# Side-chain requirements for a minibinder against a bacterial M23 domain protein

The surface covered by the binder in this study was a patch of short strands and flanking loops on a bacterial peptidase M23 domain-containing protein, where nonpolar, polar and charged side chains lay close together. A 75-residue minibinder was altered one substitution at a time, and each variant was made from, and compared with, the best design so far. All structures and binding effects described here were predicted by computation, and none was measured.

Target sequence: MIKTGFLLVILFFNLGLGYRLPINALGRNSISSLKLTEIGEFGLLRKERPHVPAHLHTGIDIKRPTNNYQNEPIYPIFEGIVISKRQDGPYAQLIIEHGGDHKFWTVYEHISGIEVDLFDSVSTETKIARFMNRNELNKYGWQFDHFHFEILKVQPIKLKQNNLNPERLFSSYTLVAYTKEDLNKYFYDPLDFLEKHLN

Starting binder sequence: MRGSRIEIVEDKEDGKVKLIVYLPDGPVEIVFKSLEDLLRKYAAHPDVFRRIFLVITGDEEEVERLLREFEELLR

## 1. Val48→Lys

The likely effect of Val48→Lys, in the binder's second helix, was that predicted binding became neither stronger nor weaker. The substitution replaced a small branched hydrocarbon with a long, positively charged side chain. Neither the starting design nor the variant could be placed reliably on the target, so their contacts could not be compared. The starting design was retained.

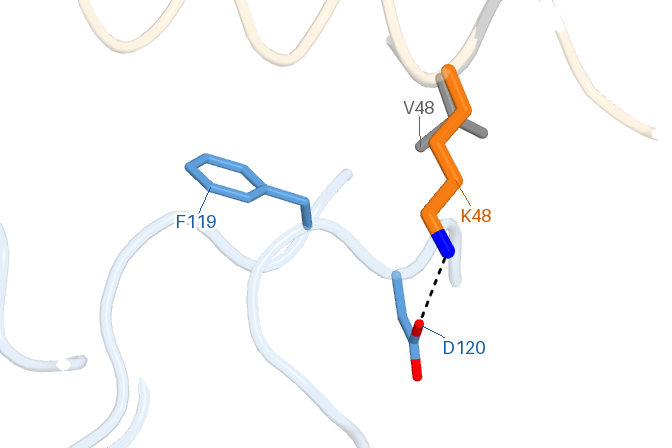
Val48→Lys near target Phe119 and Asp120, with the earlier binder laid onto the new pose, the old side chain in gray, the new one in orange and target residues in blue. Only one of the repeated predictions is pictured each time, with dashes for its possible hydrogen bonds; the discussion ignores those that don't recur across predictions.

## 2. Ile52→Ser

Relative to the starting design, Ile52→Ser seemed to leave predicted complex formation unaffected. A hydrophobic side chain in the second helix became small and polar, but the binder still lacked a well-defined position on the target. The result therefore said little about what this position would need within an interface, and isoleucine was kept.

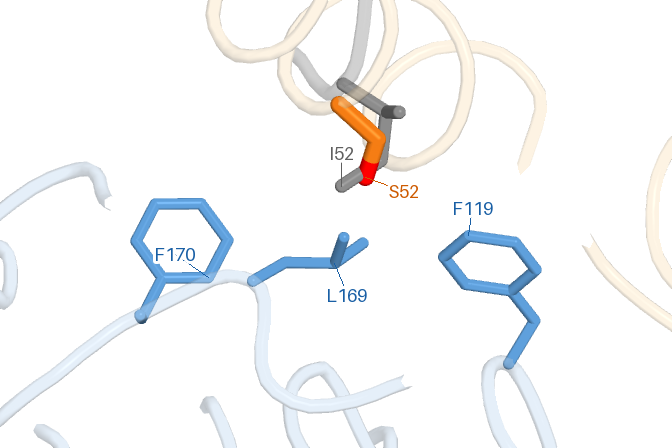
Ile52→Ser, shown with target Phe119, Leu169 and Phe170.

## 3. Arg40→Lys

Introducing Arg40→Lys into the first helix was predicted to leave binding about where it had been. The exchange preserved the positive charge while replacing a guanidinium group with an amine. No dependable binding arrangement emerged with either residue, and the substitution was not carried forward.

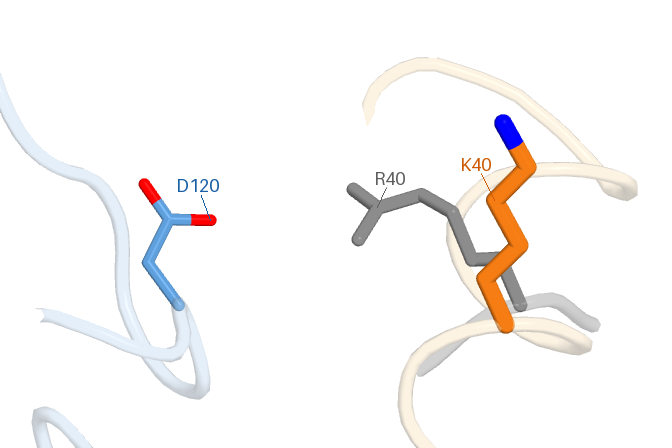
Arg40→Lys, shown with target Asp120.

## 4. His45→Phe

The His45→Phe variant showed poorer predicted binding. This residue lay in the loop between the binder's helices, where phenylalanine preserved a ring but removed its hydrogen-bonding nitrogens. With both complexes uncertain, no particular contact could explain the decline. Histidine was retained.

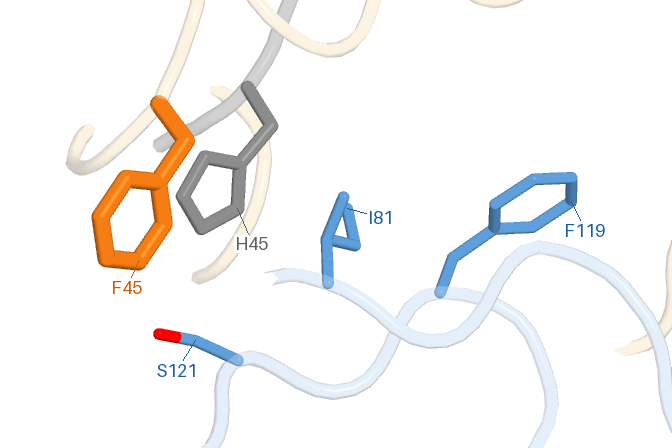
His45→Phe, shown with target Ile81, Phe119 and Ser121.

## 5. Val48→Thr

The likely effect of Val48→Thr was stronger predicted binding. Whereas the valine design had no reliable placement, the variant adopted a defined one, in which binder Thr48 rested against target Ile81 and formed a hydrogen bond to target Glu97.

Threonine has nearly the shape of valine, with a hydroxyl in place of one methyl group. It plausibly suited this site because it could offer a nonpolar surface to one neighbor and a hydrogen-bond donor to the other. The lysine tried earlier could also donate hydrogen bonds, but lacked this compact shape. The Thr48 variant became the best design so far.

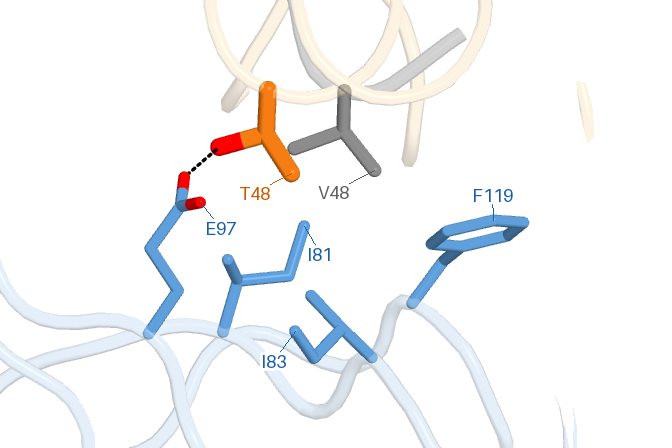
Val48→Thr, shown with target Ile81, Ile83, Glu97 and Phe119.

## 6. Pro27→Ser

Relative to the best design so far, Pro27→Ser in the third strand was predicted to favor complex formation by a large margin. Both proline and serine only grazed target Gln161. The new contacts appeared elsewhere, as binder Val28 settled against target Gln161 and binder Ile52 against target Ile83.

Proline restricts the backbone and lacks an amide hydrogen, so it often fits poorly in a strand. Its removal may have allowed the binder to seat more closely, although the contacts at position 27 did not themselves explain the gain. Ser27 was carried forward with Thr48.

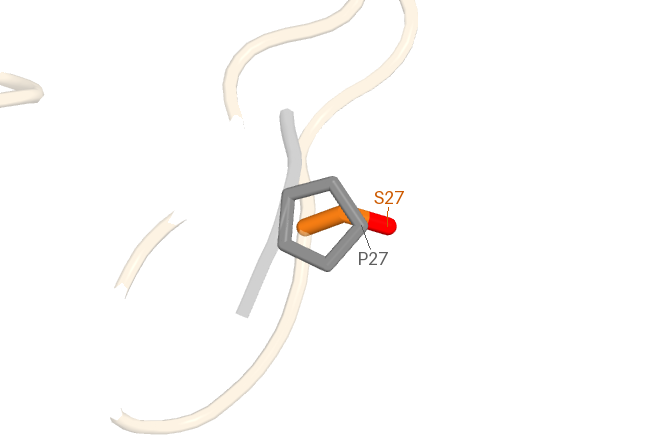
Pro27→Ser, with no target residue near enough to be drawn.

## 7. Ile56→Glu

Introducing Ile56→Glu into the second helix lowered predicted binding. Binder Ile56 had lain against target Lys158 and shared a backbone hydrogen bond with it. Glutamate replaced these interactions with a salt bridge to the same lysine, while packing was lost between binder His45 and target Ser121 and between binder Val55 and target Phe170. The new charge pair apparently did not compensate for the poorer fit, and the substitution was discarded.

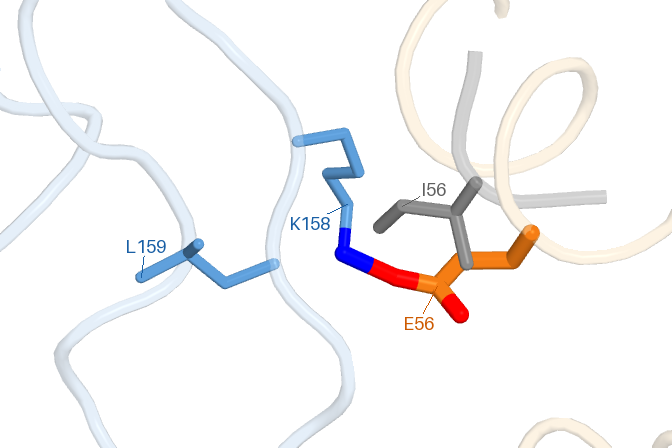
Ile56→Glu, shown with target Lys158 and Leu159.

## 8. Ile52→Val

The Ile52→Val variant showed better predicted binding. Although smaller by one carbon, valine maintained the contacts that isoleucine had made with target Ile83, Phe119 and Phe170. Binder Thr48 gained packing against target Glu97, while a salt bridge between binder Lys33 and target Asp117 disappeared.

The smaller side chain may have let the second helix settle more comfortably on this hydrophobic cluster, outweighing the lost charge pair. Val52 joined Ser27 and Thr48 in the best design so far.

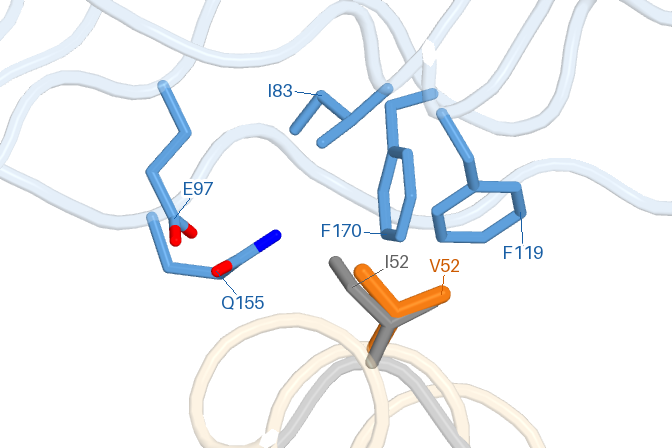
Ile52→Val, shown with target Ile83, Glu97, Phe119, Gln155 and Phe170.

## 9. His45→Leu

The likely effect of His45→Leu was much weaker predicted binding. From the binder's loop, His45 had touched target Ile81 and Ser121 and formed a hydrogen bond to the serine. With leucine, the binder could no longer be positioned with confidence. Neither leucine nor the phenylalanine tried earlier can form that side-chain hydrogen bond, which suggested that hydrophobic bulk alone was insufficient here. Histidine was kept.

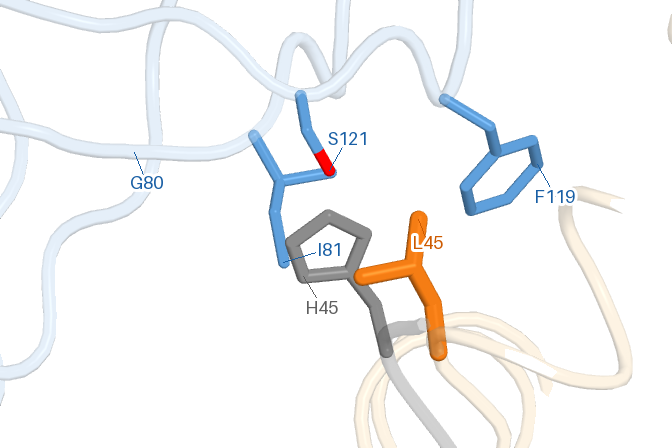
His45→Leu, shown with target Gly80, Ile81, Phe119 and Ser121.

## 10. Arg51→Tyr

Relative to the best design so far, Arg51→Tyr in the second helix was predicted to disfavor complex formation strongly. Binder Arg51 had formed a salt bridge with target Glu97 and lain alongside target Lys103, whereas the variant had no well-defined binding arrangement. The rigid, neutral ring of tyrosine probably could replace neither the charge nor the flexible reach of arginine, and the substitution was not adopted.

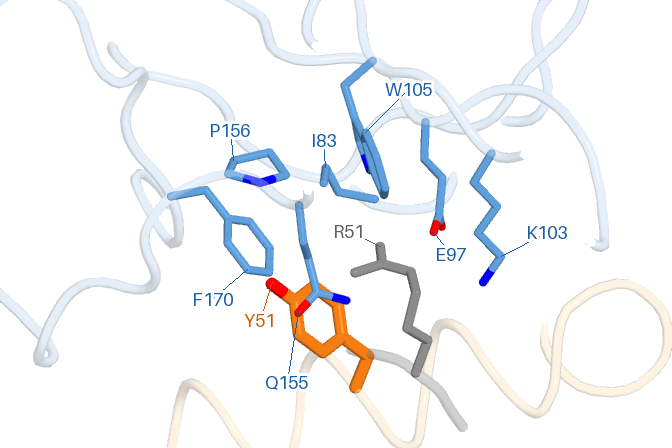
Arg51→Tyr, shown with target residues including Ile83, Glu97, Lys103 and Trp105.

## 11. Lys41→His

Introducing Lys41→His into the first helix sharply lowered predicted binding. Binder Lys41 had donated a hydrogen bond to the backbone of target Leu118, rested on target Phe119 and formed a salt bridge with target Asp120. The variant's position on the target was uncertain. Lysine combines a hydrocarbon stem with a charged tip, and the shorter, mostly neutral histidine was presumably unable to serve the same partners. Lysine was retained.

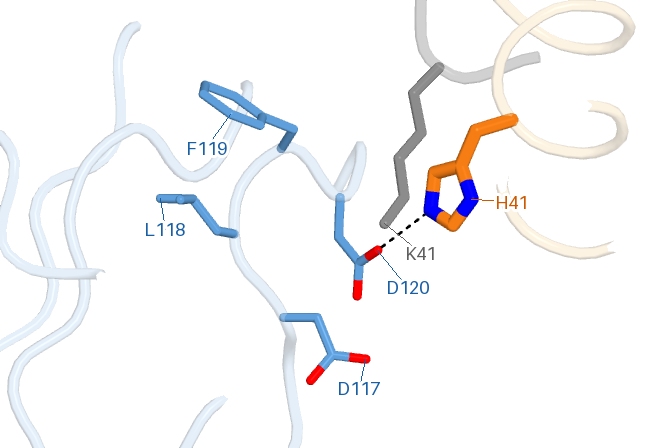
Lys41→His, shown with target Asp117, Leu118, Phe119 and Asp120.

## 12. Thr48→Gly

The Thr48→Gly variant showed far poorer predicted binding. Glycine removed the side chain that had contacted target Ile81 and Glu97 and hydrogen-bonded to the latter, and the binder lost its defined placement. Glycine also tends to destabilize helices, which may have added to the cost. Threonine was kept.

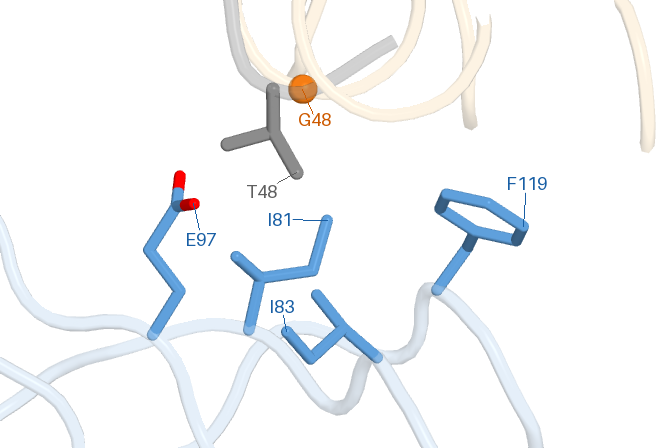
Thr48→Gly near target Ile81, Ile83, Glu97 and Phe119, with the variant laid onto the earlier design's pose.

## 13. Ile56→Lys

The likely effect of Ile56→Lys was a large weakening of predicted binding. The backbone hydrogen bond to target Lys158 was lost, and the new lysine found no consistent partner. Binder Thr48 gained packing on target Phe119 but lost it on Glu97, while binder Ile30 and Val52 lost contact with target Leu169 and Ile83, respectively.

Repulsion from target Lys158 and Lys160 may have contributed. Because glutamate had also been unfavorable, however, the broader inference was that a nonpolar side chain supported this part of the interface better than either charge. Isoleucine was retained.

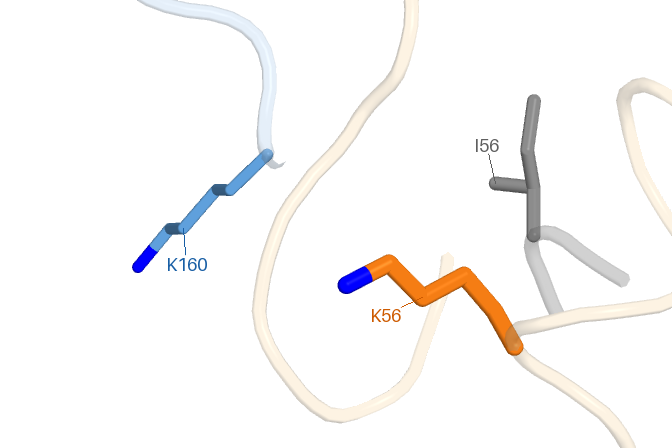
Ile56→Lys near target Lys160, with the earlier binder laid onto the new pose.

## 14. Val52→Met

Relative to the best design so far, Val52→Met seemed to disfavor the modelled complex greatly. Valine had touched target Ile83, Phe119 and Phe170, whereas methionine reached only Phe119. Binder Thr48 also lost its hydrogen bond and packing with target Glu97, and binder Phe49 parted from target Phe119. The longer, unbranched side chain probably displaced the helix, in keeping with the earlier preference for valine over isoleucine. The substitution was discarded.

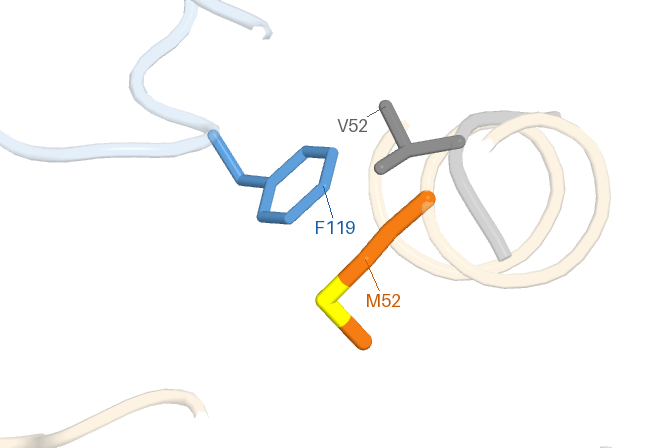
Val52→Met near target Phe119, with the earlier binder laid onto the new pose.

## 15. Arg51→Asn

Introducing Arg51→Asn greatly lowered predicted binding. Arginine had engaged target Glu97 and Lys103, but the short, neutral asparagine left the binder without a dependable placement. Since a large and a small uncharged replacement had both fared badly, the salt bridge to Glu97 was probably important, although charge and reach were not tested separately. Arginine was kept.

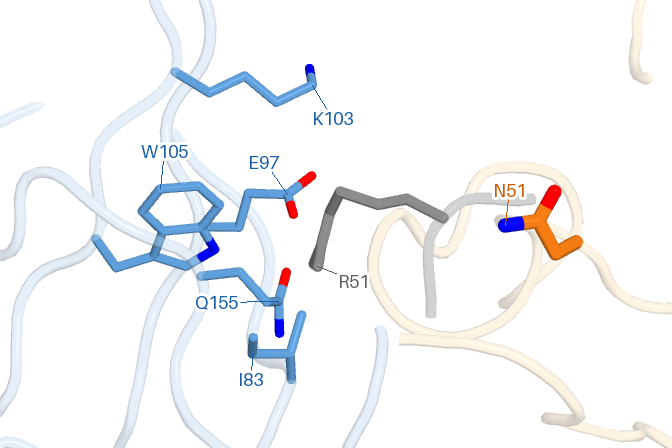
Arg51→Asn near target Ile83, Glu97, Lys103, Trp105 and Gln155, with the variant laid onto the earlier design's pose.

## The final design and the preferences of the target

The best design overall combined Pro27→Ser, Val48→Thr and Ile52→Val. It was predicted to bind far better than the starting design, and its interface was modelled with confidence.

Final binder sequence: MRGSRIEIVEDKEDGKVKLIVYLPDGSVEIVFKSLEDLLRKYAAHPDTFRRVFLVITGDEEEVERLLREFEELLR

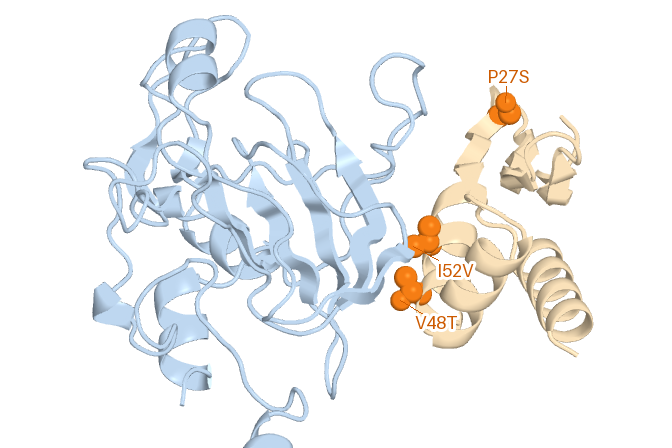
The final complex, with the target in pale blue, the binder in pale orange and the side chains that differ from the start as orange spheres.

The predictions favored a binder that covered the hydrophobic surface around target Phe119, on which binder Ile30, Phe32, Lys41, Phe49 and Val52 converged. Binder Val55 extended the coverage to target Gln155 and Phe170. Along a neighboring target loop, binder Asp25 paired with Lys160 and Val28 rested on Gln161, while Glu29 and Ile56 made backbone hydrogen bonds to Gln161 and Lys158, respectively. Several of these binder positions were never varied, so their importance was inferred from the structure alone.

Among the residues tested, the predictions favored a compact, branched hydrophobic side chain at binder position 52, a nonpolar one at 56, and serine over proline at 27. Around this core, they favored side chains that both packed and made a polar interaction: lysine at 41 for target Leu118 and Asp120, histidine at 45 for target Ser121, and threonine at 48 and arginine at 51 for target Glu97. They argued against exchanging these for residues lacking the same reach or polar group, against a long side chain at 52, and against either charge at 56, even where a new salt bridge could form.